Student: How does a nanobody cover a patch of greasy β-strand side chains while satisfying the charges and backbone groups around it? The target is a T9SS type A sorting domain-containing protein from Chryseobacterium.

Target sequence: MFSIHHNPANDVILIDTPEKMKEVNIYSVSGQKAITSQETGINIQSLSSDLYFVKITTLNQAFIRLLKKRKSTFFKGAF

Starting nanobody: QVQLQESGGGLVQPGGSLRLSCAASGFTFSNYVDSWVRQAPGEGREWVSDITSRGGITYYADSVKGRFTIARDNVKNTLYLLMDSLKSDDTAVYYCARLVYYPGSDTIPSYWGQGTQVTVSS

The predicted pose of the binder on its target:
């Protein structure tokens, strides 16, 4: 069972997976790849507030989850 | 060719119940996730619930947990959202979506319905 914590999320997501994870890709709903990571803790502050698709890839399979990104609690270069 | 079509929205009083349906047609893929998403006037889209095609594993936003139930009838190719104990904060257009995936693919095709209005008001 694959889990994302928290969802909705402001700044960071944590991925919990029963299998060893190879990578995570986060896509906008338009299909543009926004983040690639090999870590289970992912900083998402660079993402605008919106829905995203999170693809979690292991050796044997992939899982997709919908993620709601909320407004970041830190400025990402807004000044 | 592929289509998702929601139905079952309406006006209900606080504490009431509704069942939303989402009819799926034209899909041949076996690996997907079905989702309910909602959008209130003047707000961004909010994730409500997911159900996986394999294993029927369900996920819920904290705001609806214990009140909403996602379910899928594979014989009818229909996704449901059973909504109980409705509150004014649940007022929104509800959309169903299907996300199709493959381990080696660099894309995630997504398909969306047109939405059904749910209004909770006294």

Tutor: The nanobody lays CDR3 across target Phe53 and Ile64, with salt bridges nearby. All structures and binding outcomes here are computed predictions, not measurements. Numbering runs sequentially along each chain, without an antibody scheme, and every substitution is in the binder.

Student: How would you classify Leu99Ala?

Tutor: Affinity-enhancing, by prediction. This CDR3 leucine contacts target Phe53, Ile64 and Leu66, while alanine keeps only Phe53. Binder Ser110 gains a hydrogen bond to target Val29's backbone, and binder Trp112 moves from Phe53 to Val29. Less bulk may let the loop settle. This becomes the best design so far.

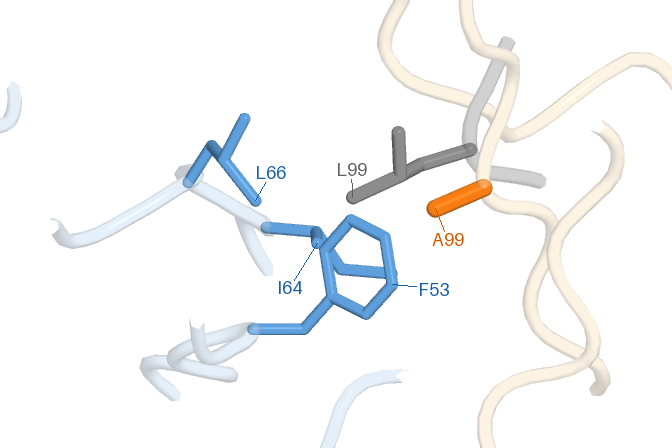
Leu99Ala beside target Phe53, Ile64 and Leu66, with the old side chain gray, the new orange and the target blue. These views use one predicted model apiece and draw its polar contacts as dashes; a bond that most other predictions lack is treated as absent in the text.

Student: What is the expected outcome of adding Tyr101Phe/Asp106Glu/Ser110Asp?

Tutor: The prediction is greatly diminished binding. Beforehand, these CDR3 positions respectively touch target Ala62 and Ile64, pair with target Lys33, and hydrogen-bond to target Val29. The candidate cannot be placed reliably, so its contacts cannot identify a culprit.

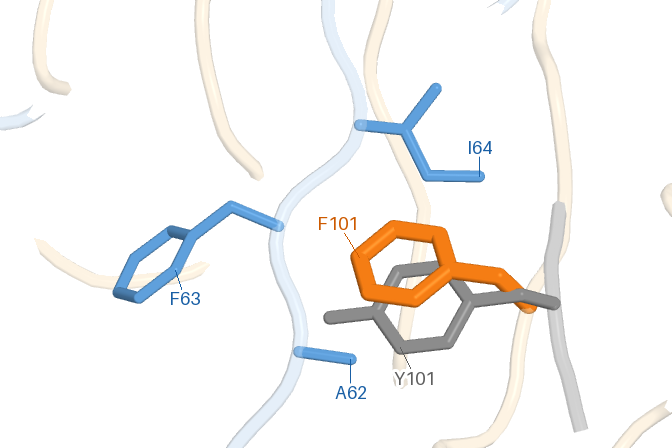
Tyr101Phe with target Ala62, Phe63 and Ile64.

Student: Is Tyr101Phe/Tyr102Gly/Asp106Glu an upgrade?

Tutor: No, more of a predicted sidegrade, and ties are not kept. Phenylalanine still meets target Ala62 and Ile64, glutamate still pairs with target Lys33, and binder Tyr102 has no stable contact to lose. That casts suspicion on Ser110Asp in the previous candidate.

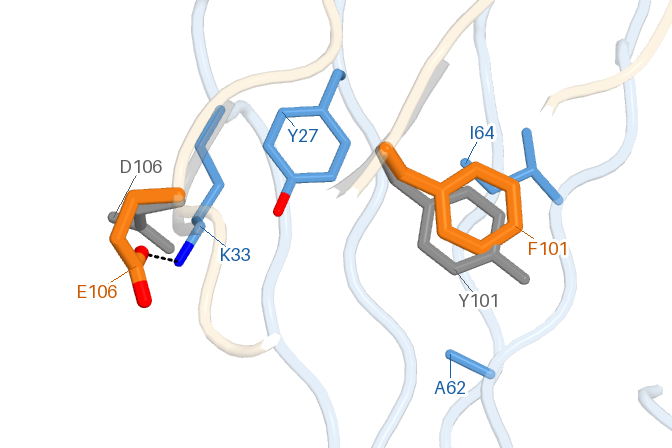
Tyr101Phe/Asp106Glu with target Tyr27, Lys33, Ala62 and Ile64.

Student: Which class does Gly55Asn fall into?

Tutor: Affinity-reducing, as modelled, so it is dropped. Neither residue at this CDR2 position engages the target consistently, leaving the loss unexplained by contacts.

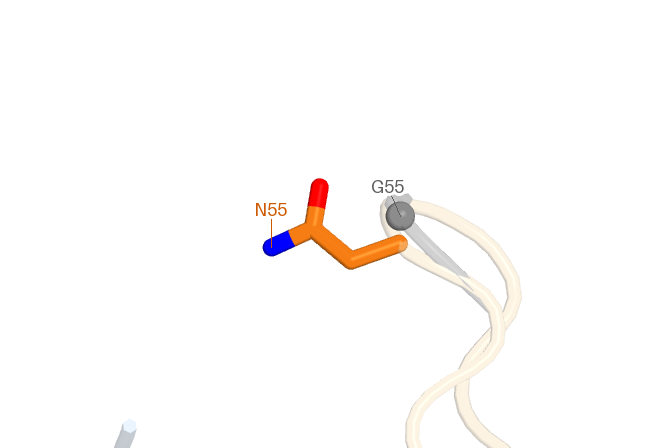
Gly55Asn, with no target residue close enough to draw.

Student: What should I expect from Ser105Thr?

Tutor: Probably unchanged binding, as computed. A CDR3 backbone hydrogen bond to target Lys55 fades to a glancing contact, while binder Asn31 gains one to target Ala62's backbone, perhaps compensating. Serine stays.

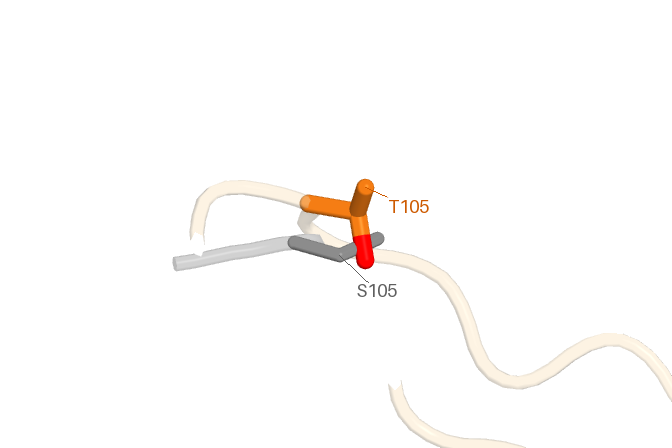
Ser105Thr, with no target residue near enough to show.

Student: Is Asp106Trp an upgrade?

Tutor: No, a large predicted downgrade. The salt bridge to target Lys33 disappears, and tryptophan only grazes target Tyr27, Gly31 and Lys33. Since glutamate is tolerated here, negative charge seems to be what matters.

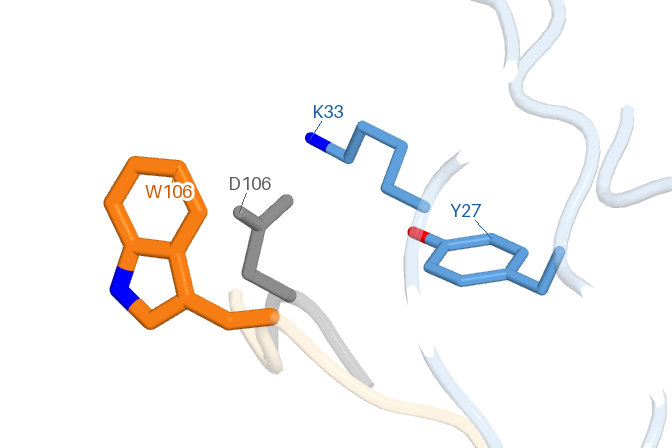
Asp106Trp with target Tyr27 and Lys33.

Student: How does the binder's Asp50Asn classify?

Tutor: Strongly affinity-reducing, by prediction. This CDR2 aspartate pairs with target Arg65 and hydrogen-bonds to target Leu66's backbone. With asparagine, no dependable arrangement emerges. The side chains are similar in size, which points to the lost charge.

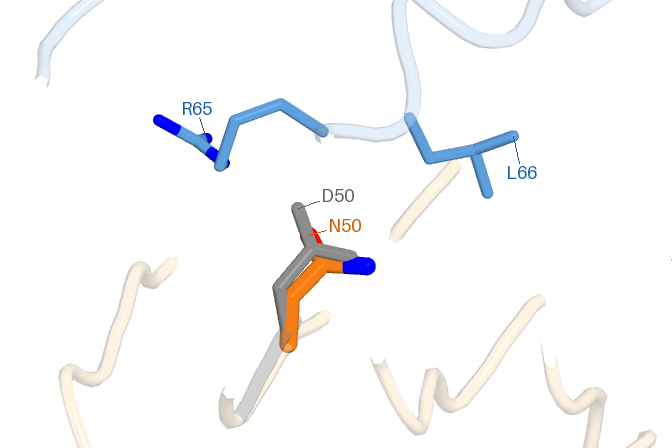
Asp50Asn laid onto the earlier design's pose, with target Arg65 and Leu66.

Student: What is the outlook for Tyr102Gly/Thr107Asp/Ser110Asp?

Tutor: It is predicted to bind much more weakly. Binder Thr107 originally skims target Tyr27 and Gly31, and binder Ser110 sits against target Val29 and Phe53. The new contacts are too uncertain to read. Ser110Asp is again suspect, as a charge beside hydrophobic groups, but it is not isolated.

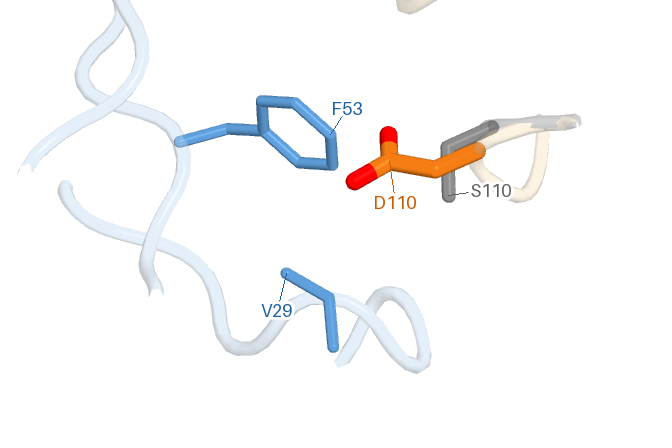
Ser110Asp laid onto the earlier design's pose, with target Val29 and Phe53.

Student: Would Val33Thr be an upgrade?

Tutor: Yes, a predicted upgrade, and it is carried forward. In CDR1, threonine preserves valine's packing against target Ile64 and adds a hydrogen bond to that residue's backbone. The hydroxyl apparently satisfies a polar group with little change in shape.

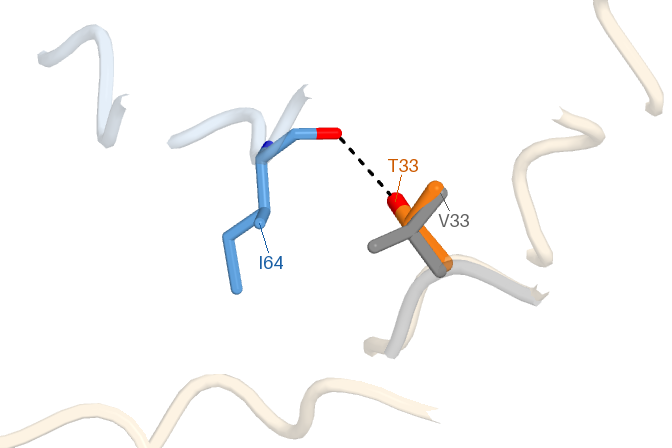
Val33Thr with target Ile64.

Student: How would you label Ser110Pro?

Tutor: Affinity-reducing, as computed. Proline still touches target Phe53 but cannot donate serine's hydrogen bond to target Val29, a plausible cost. Binder Ile108 also loses Phe53, and binder Asp106 loses a hydrogen bond to target Tyr27.

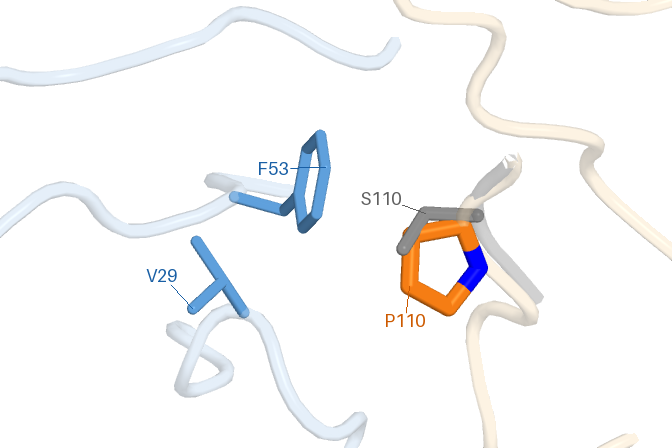
Ser110Pro with target Val29 and Phe53.

Student: What is expected of Thr33Val/Ala99Tyr/Gly104Asn?

Tutor: Sharply diminished binding is predicted. Valine forfeits the hydrogen bond to target Ile64, tyrosine keeps target Phe53 but loses Ile64, and asparagine in CDR3 merely brushes target Lys22. The nanobody shifts, separating its framework Arg45 from target Asp50 and Leu51. Crowding by tyrosine could contribute.

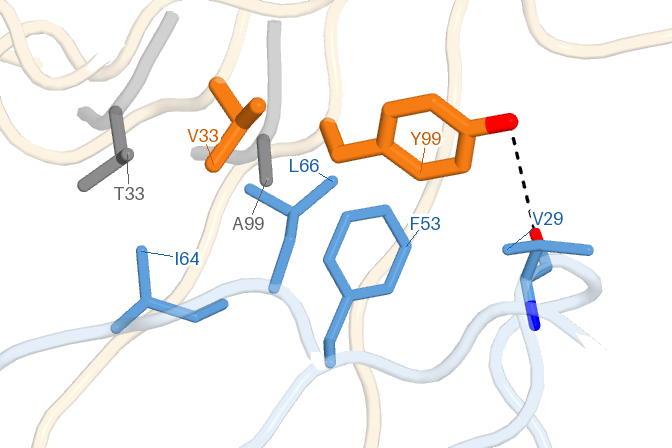
Thr33Val/Ala99Tyr with target Val29, Phe53, Ile64 and Leu66.

Student: Is Thr107Met an upgrade?

Tutor: No, a sidegrade in the predictions. Either CDR3 side chain hardly reaches target Tyr27, so the extra hydrophobic length seems to go unused.

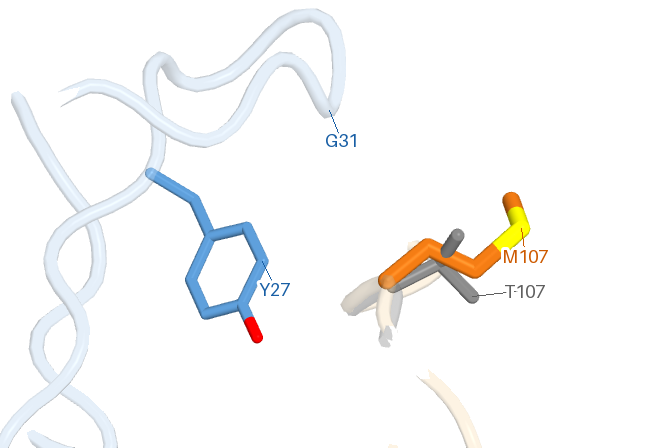
Thr107Met with target Tyr27 and Gly31.

Student: Where does Tyr101Phe alone fall?

Tutor: Neutral for predicted affinity. Both rings rest on target Lys55 and Ala62, suggesting that the hydroxyl is dispensable, although binder Ser105 loses its backbone hydrogen bond to Lys55.

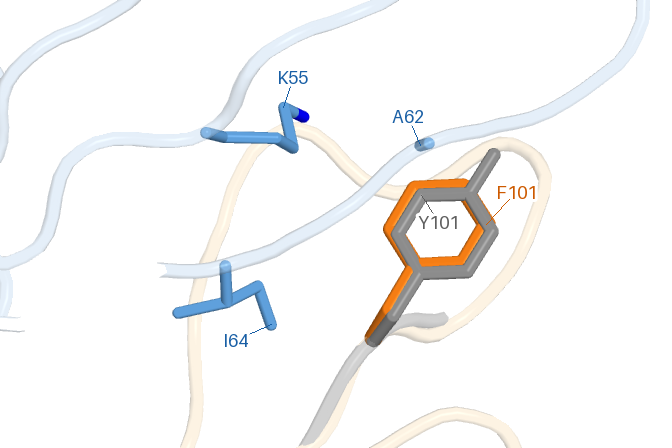
Tyr101Phe with target Lys55, Ala62 and Ile64.

Student: What is the likely outcome of Ser110Phe?

Tutor: It is expected to bind far more weakly. The ring reaches target Leu66 as well as Phe53, but the hydrogen bond to target Val29 goes. Binder Ile108 and Trp112 also lose Phe53 and Val29, respectively. A small hydrogen-bond donor appears to suit this spot, consistent with the proline and aspartate candidates.

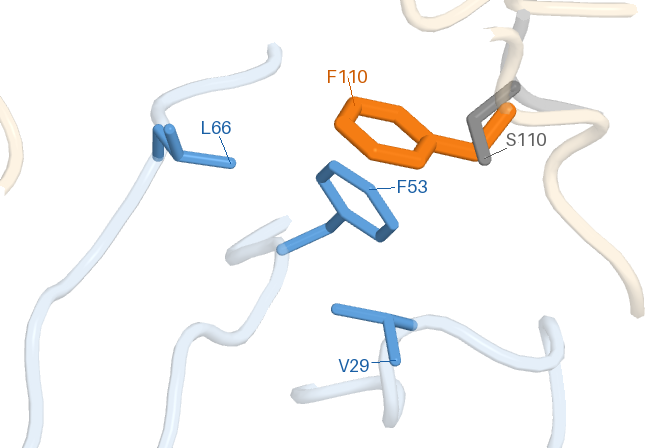
Ser110Phe with target Val29, Phe53 and Leu66.

Student: Does Arg54Met count as an upgrade?

Tutor: No, a modelled sidegrade. The CDR2 arginine only skims target Phe63, and methionine does likewise with target Gln61 and Phe63, so little seems gained or lost.

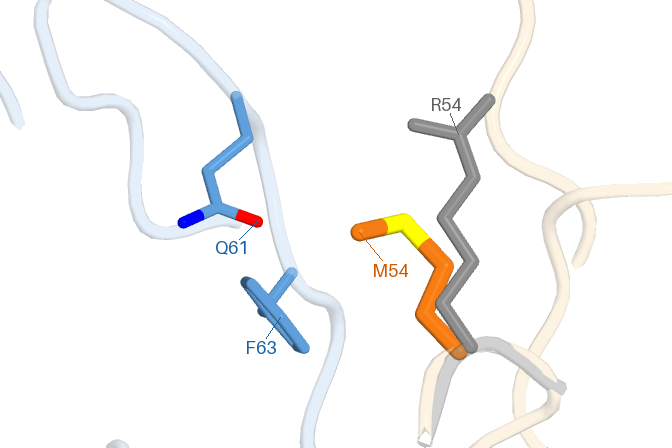
Arg54Met with target Gln61 and Phe63.

Student: How would you classify Thr52Asn?

Tutor: Predicted neutral, so threonine stays. Asparagine turns a faint CDR2 contact with target Phe63 into closer packing, without evident benefit.

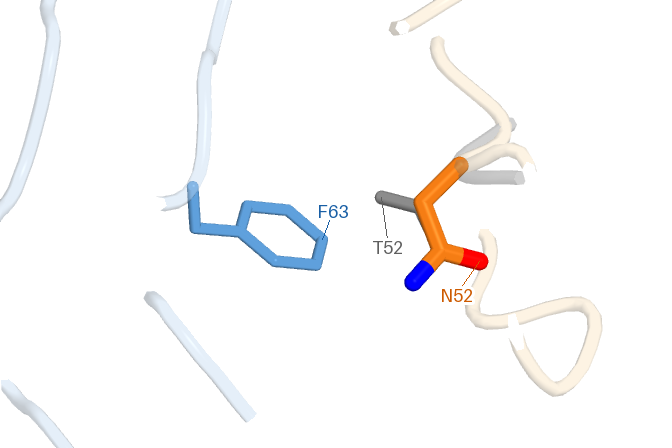
Thr52Asn with target Phe63.

Student: What should Ile57Tyr/Val100Leu/Pro109Ile do?

Tutor: Improved binding is expected, making this the best design so far. In CDR2, tyrosine lies against target Met1 and Phe63, which isoleucine scarcely reaches. In CDR3, position 100 still only brushes target Ile64, and 109 has no lasting contact. Binder Thr107 gains a hydrogen bond to target Gly31's backbone, while binder Asp106 loses one to target Tyr27. The broader ring is a plausible cause, but no candidate isolates it.

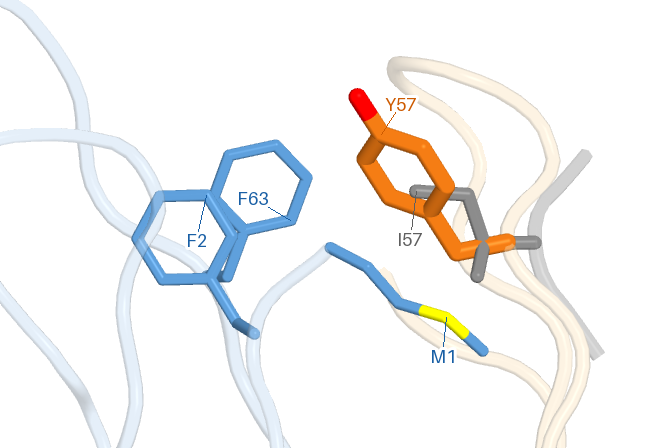
Ile57Tyr with target Met1, Phe2 and Phe63.

Student: Is Thr33Glu/Tyr57Trp/Tyr59Phe an upgrade?

Tutor: No, a steep predicted downgrade. Tryptophan adds contact with target Phe2, but glutamate loses the hydrogen bond to target Ile64's backbone, and phenylalanine in CDR2 loses the one to Phe2's backbone. Those losses, or a charge against Ile64, may outweigh the added packing.

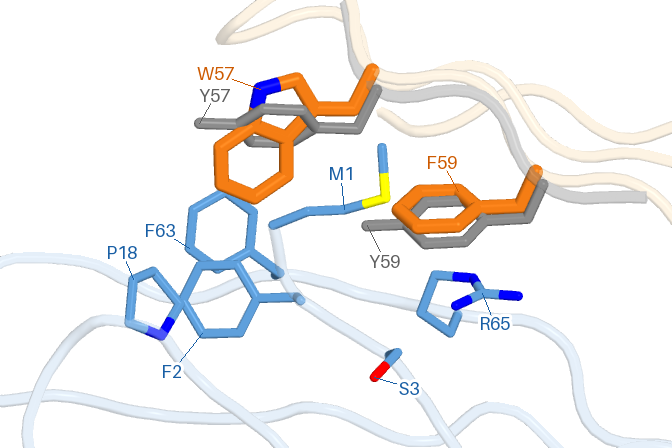
Tyr57Trp/Tyr59Phe with target Met1, Phe2, Ser3, Pro18, Phe63 and Arg65.

Student: Which class fits Thr33Val/Tyr57Ile/Ala99Tyr?

Tutor: Strongly affinity-reducing, as modelled. Valine gives up the hydrogen bond to target Ile64, isoleucine loses target Phe63, and tyrosine trades target Ile64 for Leu66. Both candidates containing Thr33Val/Ala99Tyr fare badly, though the blame cannot be divided.

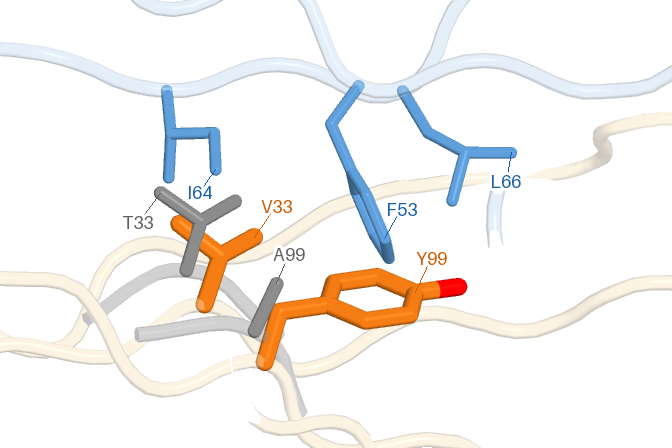
Thr33Val/Ala99Tyr with target Phe53, Ile64 and Leu66.

Student: Which design is best overall?

Tutor: The one carrying Val33Thr/Ile57Tyr/Leu99Ala/Val100Leu/Pro109Ile. It is predicted to bind far better than the start, with a confidently modelled interface.

Final sequence: QVQLQESGGGLVQPGGSLRLSCAASGFTFSNYTDSWVRQAPGEGREWVSDITSRGGYTYYADSVKGRFTIARDNVKNTLYLLMDSLKSDDTAVYYCARALYYPGSDTIISYWGQGTQVTVSS

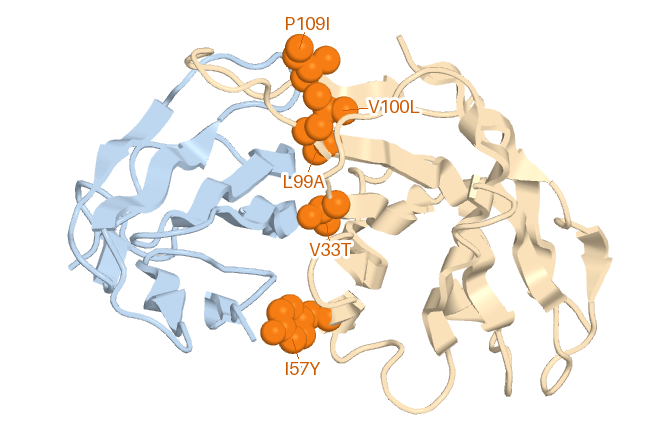
The whole final complex, with the target pale blue, the binder pale orange and side chains that differ from the start as orange spheres.

Student: So what does this target want from a binder?

Tutor: Over target Phe53 and Ile64, the predictions favor a small alanine at binder position 99, surrounded by binder Ile108 and an aromatic ring at 101. They favor hydroxyls that reach the target's backbone: binder Thr33 to Ile64, Ser110 to Val29 and, less certainly, Tyr59 to Phe2. They also favor acids at binder positions 50 and 106, facing target Arg65 and Lys33. Binder Tyr57 may help by covering target Met1 and Phe63, while the framework's Val37, Arg45 and Trp47 supply contacts that no substitution tests directly.

The predictions argue against removing either acid, replacing binder Ser110 or putting asparagine in place of binder Gly55, and probably against bulk at binder position 99. Extra hydrophobic surface does not appear to repay a lost salt bridge or a lost hydrogen bond to the target's backbone.